Scientist: The target is a DNA-binding response regulator from Hyphomicrobiales.

Target sequence: MRILLLEDEPLIALEVEDLCRENGVQEVVTHSVFDEAEAAIAGQFDIAVVDLILRGKSALPLADRLKSAQIPIVFTTGGDAESQLAERFPDAPLVKKPYTGMELIDAIRSVRDRSGSI

Starting minibinder sequence: PRRSKLDRVLRIIKEEARDDNPKLGERIDMFLELRARRREARRRGDDEEAEEVDRIMQAVFFIVVEGVREYLQRRRRRNDDDDDDDEEQ

Backbone model:
């Protein structure tokens, strides 16, 4: 399983990478810059974990691209964006900061199970 | 077990902030101790303890993240004041 992580806080990105490896993820590719993240979408990912705000910009255009590519999404947020997300991305879990590591891993597992295989 | 990149980065930040912000160093130490405790619990197969530690880590980690961000922003303003003369040649 390859995960695309869109997170601009370096410490959070490093913790998420460690959590994913500890839970059986083979590779996490992290991008913190909008243009680099957009280019990476072609790289064939099984799941994307997307911070709603990436370096001061909304990540929703990237999420639209991920949805078009049929890549399941887990959103993370430090703010109040739930109502907009529910209408545009009804199948994507939203994990609010501060979250536990298990909250994030459970959200990743939930979208993998829907999209992956069974 | 090998030290993670996160643990290494946090130890560097703690050392750099030792004189300026010792409270940040204490919070980093608490977080690193909790990470080690979670790792040990997982090694033993004690998923209940690992999950309990994970819940304790929730607030500590995000306090550390905020504290590091504030520290680096403050250090950056000091450096900008000292290094204002030229960043490109």
């Amino acid at each position: 399983m390859r995960i695309l992580l869109l997170e601009d806080e370096p410490l959070i990105a490093l913790e998420v990478e460690d959590l994913c490896r500890e839970n059986g993820v083979q590779e996490v590719v992290t991008h913190s810059v909008f243009d680099e993240a957009e280019a990476a979408i072609a790289g064939q990912f099984d799941i994307a974990v997307v911070d709603l705000i990436l370096r001061g910009k909304s990540a929703l255009p990237l999420a639209d691209r991920l949805k078009s590519a049929q890549i399941p999404i887990v959103f993370t947020t430090g703010g109040d964006a739930e109502s907009q997300l529910a209408e545009r991305f009804p199948d994507a879990p939203l994990v609010k900061k501060p979250y536990t590591g298990m909250e994030l891993i459970d959200a990743i597992r939930s979208v993998r199970d829907r999209s992956g295989s069974i | 077990p090998r030290r993670s990149k996160l643990d290494r980065v946090l130890r560097i930040i703690k050392e750099e902030a030792r004189d300026d912000n010792p409270k940040l160093g204490e919070r980093i130490d608490m977080f690193l101790e909790l990470r080690a405790r979670r790792r040990e619990a997982r090694r033993r197969g004690d998923d209940e303890e690992a999950e309990e530690v994970d819940r304790i880590m929730q607030a500590v980690f995000f306090i550390v993240v905020e504290g590091v961000r504030e520290y680096l922003q403050r250090r950056r303003r000091r450096n900008d004041d000292d290094d204002d003369d030229d960043e490109e040649q």

Colleague: All the structures and binding effects here are computed predictions that would take experiments to confirm.

Scientist: So if I introduce Met57→Lys into the binder, does binding go down?

Colleague: No, predicted binding goes up. Met57, in the binder's third helix, only grazes the target's Glu15, whereas lysine forms a salt bridge with it. The binder's Arg38 also switches its salt bridge from Glu15 to the target's Glu22. An extra positive charge probably suits this acidic target helix, and Lys57 is carried forward.

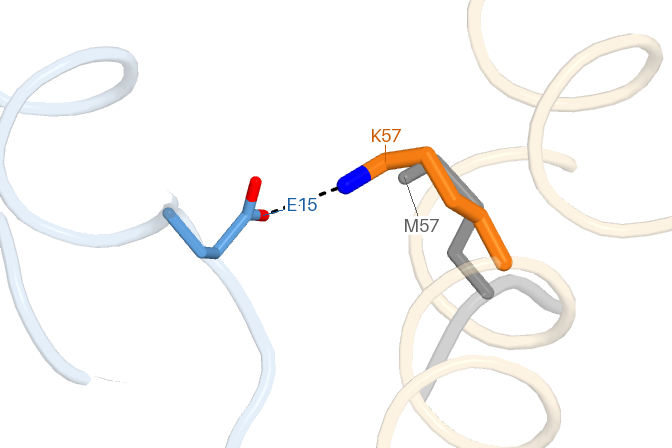
Met57→Lys beside the target's Glu15, with the old side chain in gray, the new one in orange and target residues in blue. Here and below, any dashes link polar atoms that lie close in one sampled model; the description keeps to bonds found in a majority of the models.

Scientist: Is the Asp54→Asn variant predicted to strengthen or weaken binding?

Colleague: It's predicted to weaken it, so Asp54 stays. From the binder's third helix, aspartate hydrogen-bonds to the backbone of the target's Gly101, while asparagine hardly makes contact. The two side chains are nearly the same size, which suggests that the negative charge matters.

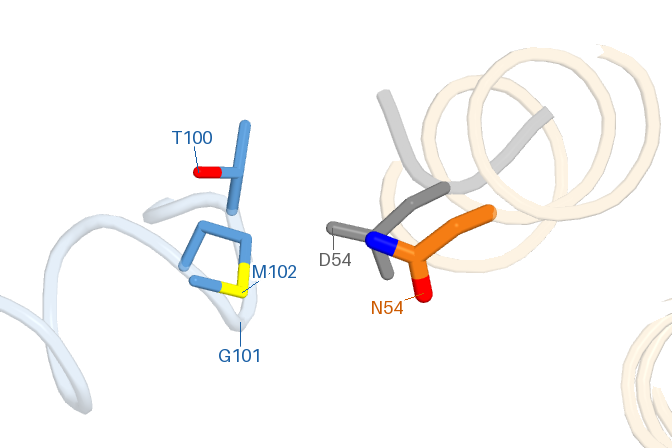
Asp54→Asn with the target's Thr100, Gly101 and Met102.

Scientist: Can you tell me if Lys5→Ser makes this a weaker binder?

Colleague: Not weaker, just equivalent in the predictions. Either residue at this first-helix position rests against the target's Leu14, so lysine's length and charge seem dispensable. With nothing gained, the binder keeps Lys5.

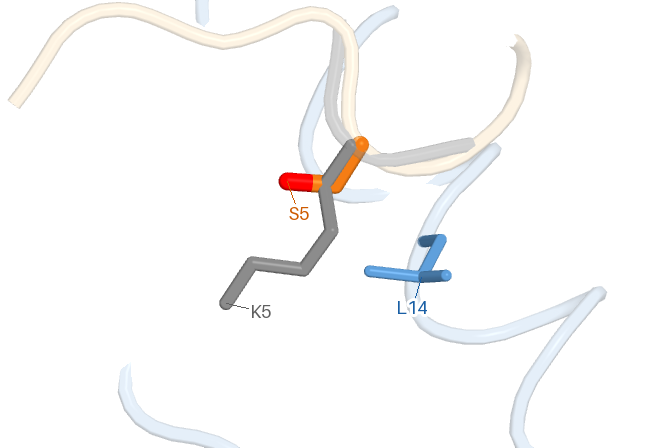
Lys5→Ser next to the target's Leu14.

Scientist: Does Gln58→Met do anything to binding at all?

Colleague: Yes, it strengthens predicted binding. In the binder's third helix, glutamine lies against the target's Tyr99 and Thr100 and hydrogen-bonds to the Tyr99 backbone. Methionine gives up that bond but keeps the packing and also reaches the target's Glu15, while the binder's Glu51 comes to rest on the target's Met102. A flexible, nonpolar chain may fill this space better. This becomes the best design so far.

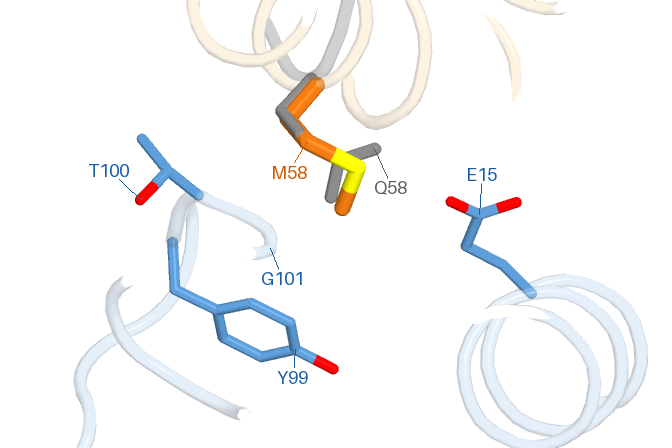
Gln58→Met among the target's Glu15, Tyr99, Thr100 and Gly101.

Scientist: If the binder carried Leu6→Glu, would its binding get stronger?

Colleague: No, it's expected to weaken instead. Leu6, in the binder's first helix, nestles against the target's Leu11, Leu14 and Glu15. Glutamate loses Leu11 and brings a negative charge close to the target's Glu15 and Asp18, and the binder's Ser4 loses its hydrogen bond to Asp18. Repulsion and poorer hydrophobic packing probably both contribute, and leucine stays.

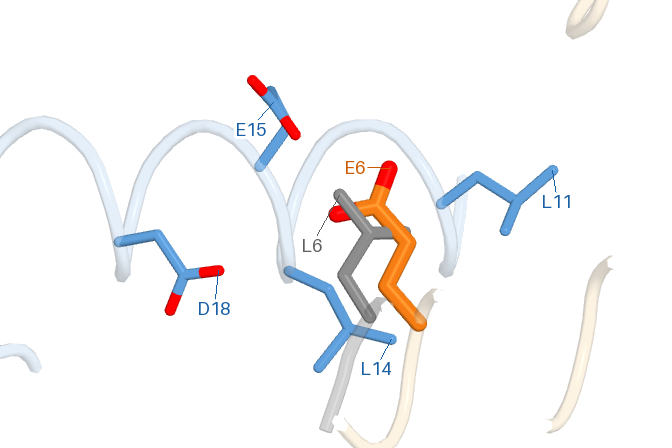
Leu6→Glu with the target's Leu11, Leu14, Glu15 and Asp18.

Scientist: Tell me whether Met58→Ile leaves binding better or worse than in the best design so far.

Colleague: Far worse, by prediction. Isoleucine still meets the target's Tyr99 and Thr100 but no longer reaches its Glu15. The binder's Glu51 and Arg55 also lose their packing against the target's Met102 and Thr100, respectively. Being hydrophobic apparently isn't enough, as a shorter chain that branches near the backbone may fit poorly here. Methionine is retained.

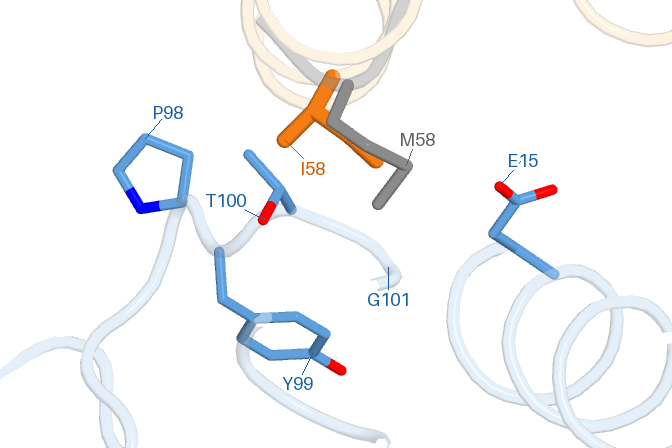
Met58→Ile with the target's Glu15 and its stretch from Pro98 to Gly101.

Scientist: If I introduce Val9→Ala, does binding go down?

Colleague: No, computed binding holds steady. This valine in the binder's first helix only brushes the target's Leu11 and Leu14, and alanine still brushes Leu11. There seems to be little packing to lose, and the mutation isn't adopted.

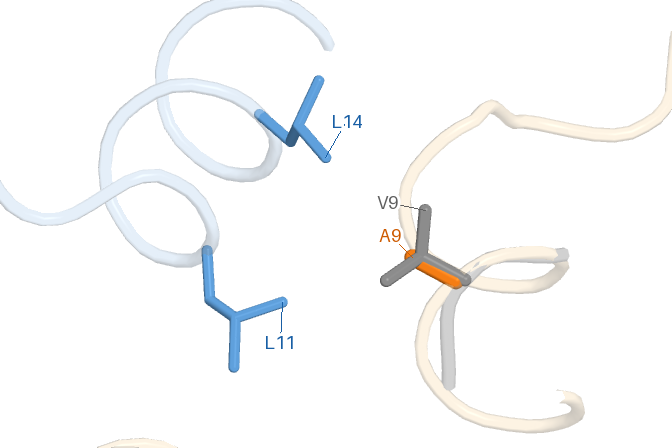
Val9→Ala near the target's Leu11 and Leu14.

Scientist: Is the Asp54→Gln variant predicted to strengthen or weaken binding?

Colleague: To weaken it. Glutamine skims the target around Glu15, Leu19 and Thr100 to Met102, but loses the hydrogen bond to the Gly101 backbone, just as asparagine does. Gly101 lies at the start of a target helix, where exposed backbone NH groups tend to welcome a negative charge. That could explain why neither neutral amide matches aspartate, which stays.

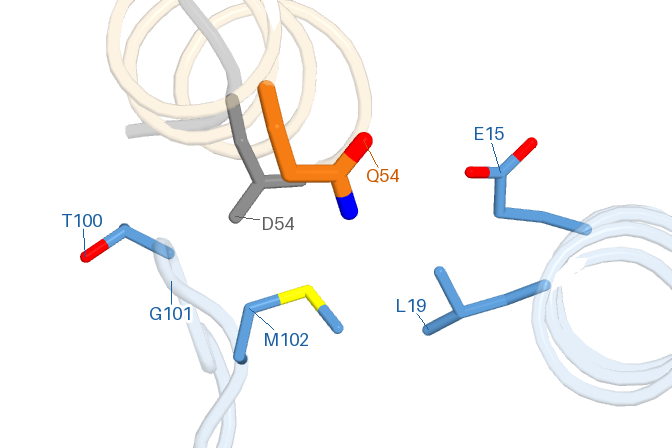
Asp54→Gln with the target's Glu15, Leu19, Thr100, Gly101 and Met102.

Scientist: I wonder whether Arg42→Lys makes this a weaker binder.

Colleague: Not weaker, just about equal as modelled. Arg42, in the binder's second helix, forms a salt bridge with the target's Glu22 and hydrogen-bonds to its backbone. Lysine scarcely reaches that residue, so these interactions appear to add little. Arginine remains in place.

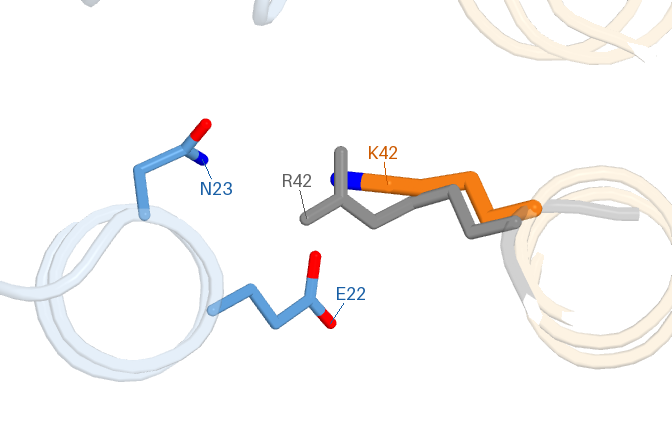
Arg42→Lys beside the target's Glu22 and Asn23.

Scientist: Does Leu10→Trp do anything to binding?

Colleague: Yes, it weakens predicted binding sharply. Both side chains contact the target's Leu11 from the binder's first helix, but with tryptophan the neighbouring contacts change. Although the binder's Ile13 now meets Leu11, its Ser4, Lys5 and Leu6 lose their hold on the target's Asp18, Leu14 and Leu11, respectively. The bulky ring may push the start of the binder's helix away. Leucine is kept.

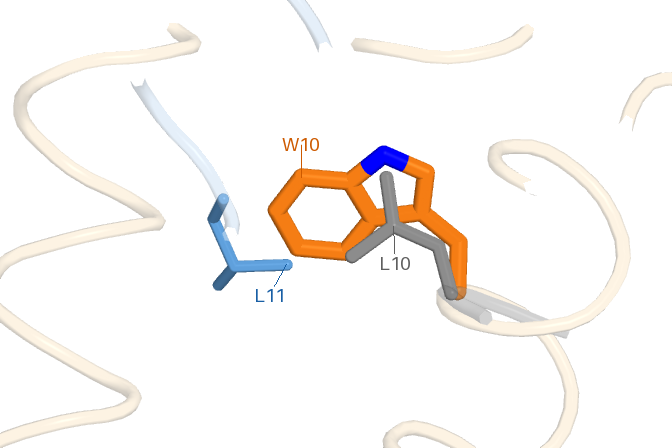
Leu10→Trp next to the target's Leu11.

Scientist: If the binder carried both Lys5→Tyr and Arg39→Leu, would binding get stronger?

Colleague: No, it's expected to stay about the same. Tyrosine leans on the target's Leu14 as lysine does. In the binder's second helix, Leu39 replaces a salt bridge to the target's Glu22 with simple packing. Both sites look tolerant, though opposing effects could be cancelling. Neither mutation is carried forward.

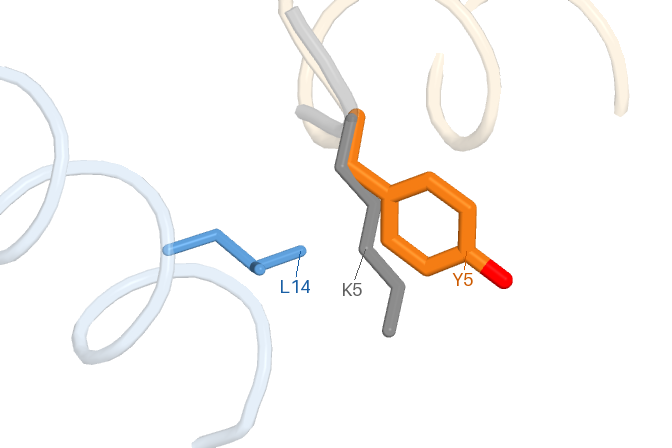
Lys5→Tyr beside the target's Leu14.

Scientist: Tell me whether Phe62→Trp leaves binding better or worse than in the best design so far.

Colleague: Worse, in the predictions. Phe62, in the binder's third helix, sits against the target's Ile12, Lys97, Pro98 and Tyr99. Tryptophan keeps all that and adds a hydrogen bond to the Tyr99 backbone. The binder's Glu51 loses its packing with the target's Met102, but that also happens in the neutral Arg42→Lys variant, so the contacts don't explain the drop. Phenylalanine stays.

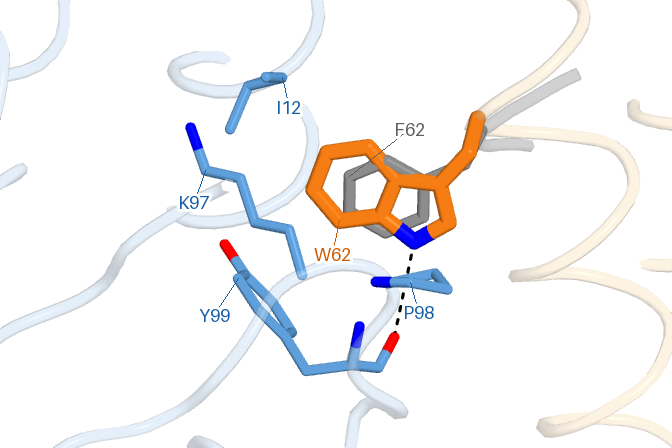
Phe62→Trp with the target's Ile12, Lys97, Pro98 and Tyr99.

Scientist: So if I introduce Ser4→Thr together with Arg42→Lys, does binding go down?

Colleague: No, it's predicted to hold steady. In the loop before the binder's first helix, threonine trades serine's hydrogen bond to the target's Asp18 for packing against it. The binder's Lys42 loses arginine's links to the target's Glu22 and finds no lasting partner. This fits the tolerance for Arg42→Lys alone, and the pair is set aside.

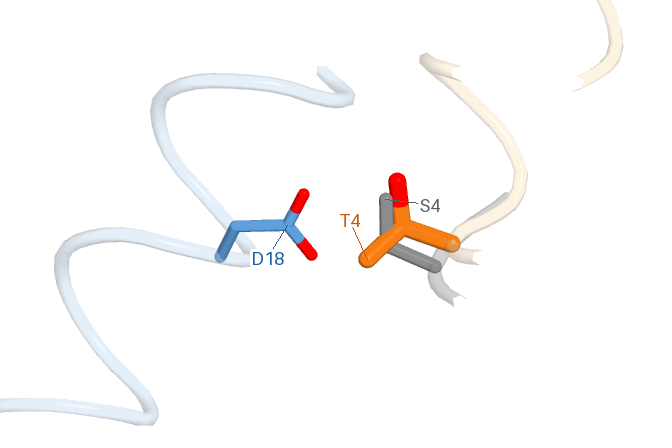
Ser4→Thr beside the target's Asp18.

Scientist: Is the variant with Arg42→His and Glu51→Leu predicted to strengthen or weaken binding?

Colleague: Neither; predicted binding stays about the same. Histidine lets go of the target's Glu22, while leucine, in the binder's third helix, touches the target's Met102 as glutamate does. The binder's Asp54 gains a hydrogen bond to the Met102 backbone. Neither original charge seems essential, but the best design so far is unchanged.

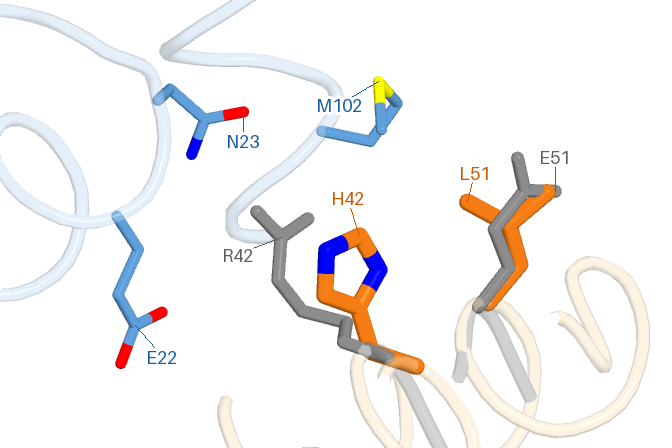
Arg42→His and Glu51→Leu with the target's Glu22, Asn23 and Met102.

Scientist: Could you tell me if Arg42→Gln makes this a weaker binder?

Colleague: Not weaker, just equivalent by prediction, so it isn't adopted. Glutamine makes only glancing contact with the target's Glu22, without arginine's salt bridge or backbone hydrogen bond. Perhaps those bonds do little more than replace the ones these charged groups would make with water.

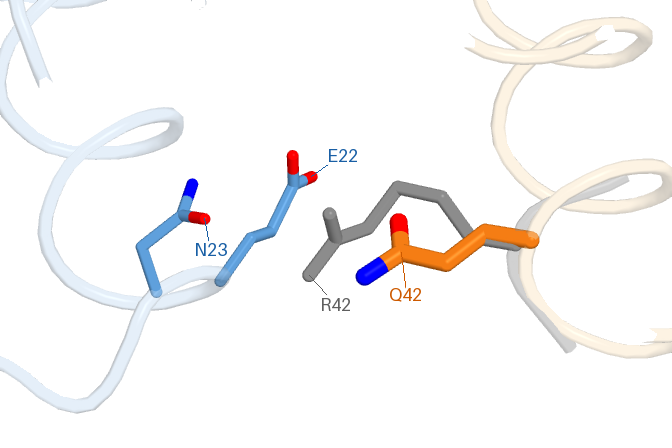
Arg42→Gln near the target's Glu22 and Asn23.

Scientist: Does Phe31→Pro do anything to binding at all?

Colleague: Not really, it's computed to be neutral. Phe31, in the binder's second helix, hardly reaches the target's Glu15, and proline has no consistent contact. The binder's Val9 and Ile13 pick up packing with the target's Leu14 and Leu11, respectively. Proline usually disrupts helices, so this result needn't mean it is harmless to folding. The binder keeps phenylalanine.

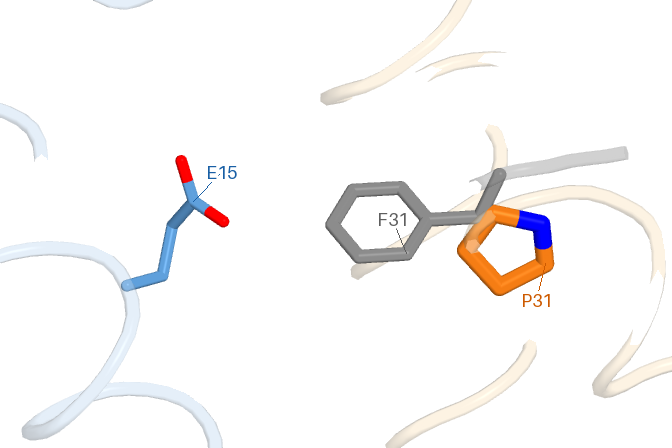
Phe31→Pro with the target's Glu15.

Scientist: If the binder carried Phe61→Lys, would its binding get stronger?

Colleague: No, it's predicted to weaken greatly. Phe61, in the binder's third helix, covers the target's Leu11, Ile12 and Glu15. Lysine exchanges all that for a salt bridge to Glu15. Among other shifts, the binder's Met58 comes away from Glu15 and its Phe62 from Ile12. A charge pair apparently can't make up for uncovering this hydrophobic patch, so phenylalanine stays.

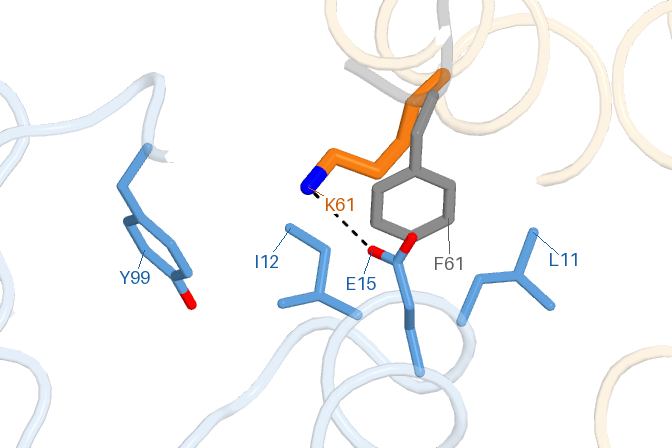
Phe61→Lys among the target's Leu11, Ile12, Glu15 and Tyr99.

Scientist: Tell me whether Glu51→Arg with Phe62→Met leaves binding better or worse than in the best design so far.

Colleague: Worse, as modelled, and neither is kept. Arginine loses glutamate's contact with the target's Met102. Methionine holds the target's Ile12 and Pro98 but misses Lys97 and Tyr99, and the binder's Met58 and Val65 lose some packing too. Removing the aromatic ring is a plausible cause, but the two mutations' effects can't be separated.

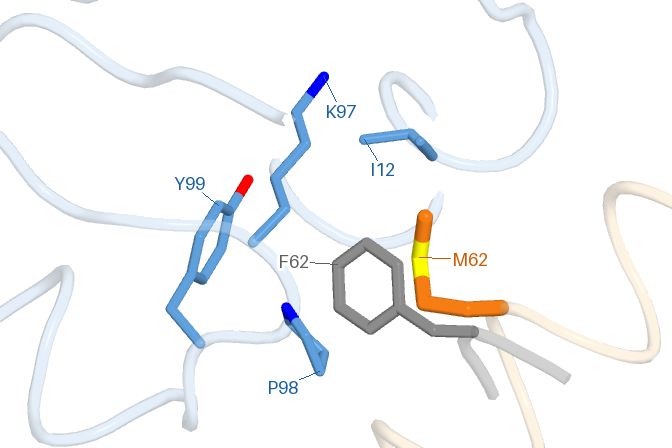
Phe62→Met with the target's Ile12, Lys97, Pro98 and Tyr99.

Scientist: If I introduce Ser4→Thr together with Arg38→His, does binding go down?

Colleague: No, predicted binding goes up, and both are carried forward. Here threonine keeps serine's hydrogen bond to the target's Asp18 and also packs against it. Histidine, in the binder's second helix, gives up the salt bridge to the target's Glu22 and has no stable contact. The binder's Asp54 gains packing with the target's Gly101 and a hydrogen bond to the Met102 backbone. These gains may explain the result, but neither mutation appears alone, and Ser4→Thr is neutral when paired with Arg42→Lys, so the credit belongs to the pair.

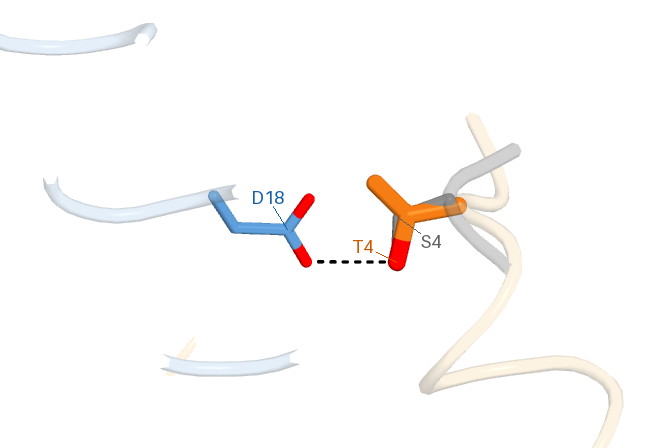
Ser4→Thr next to the target's Asp18.

Scientist: Which design is best overall?

Colleague: The one combining Ser4→Thr, Arg38→His, Met57→Lys and Gln58→Met. It is predicted to bind far better than the starting design, and its interface is modelled with confidence.

Final sequence: PRRTKLDRVLRIIKEEARDDNPKLGERIDMFLELRARHREARRRGDDEEAEEVDRIKMAVFFIVVEGVREYLQRRRRRNDDDDDDDEEQ

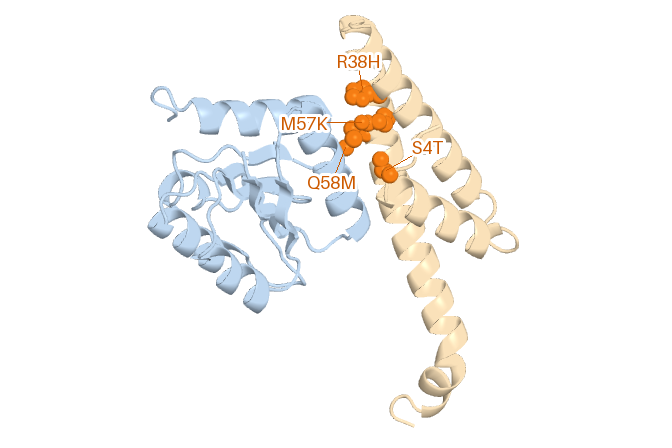
The whole final complex, with the target in pale blue, the binder in pale orange and the side chains that differ from the start as orange spheres.

Scientist: What does this target want from a binder?

Colleague: The predictions favor well-fitted hydrophobic cover for the target's Leu11, Ile12 and Leu14 and its loop from Lys97 to Thr100. On the binder, that means leucines at 6 and 10, phenylalanines at 61 and 62, and an unbranched methionine at 58. Its Val65 and Val68 add packing, though no variant tests them.

Around that core, they favor a binder lysine at 57 facing the target's Glu15, and an aspartate at 54 for the target's backbone at Gly101 and Met102. The binder's Arg35 and Arg69, also untested, pair with acidic target residues, and its Thr4 and His38 are favored together. Binder positions 5, 9, 31 and 42 tolerate the substitutions tried.

The changes to avoid in the binder, by these predictions, are glutamate at 6, lysine at 61, tryptophan at 10 or 62, isoleucine at 58 and a neutral amide at 54. A new salt bridge seems to pay where there is little contact to lose, but not where it replaces hydrophobic packing.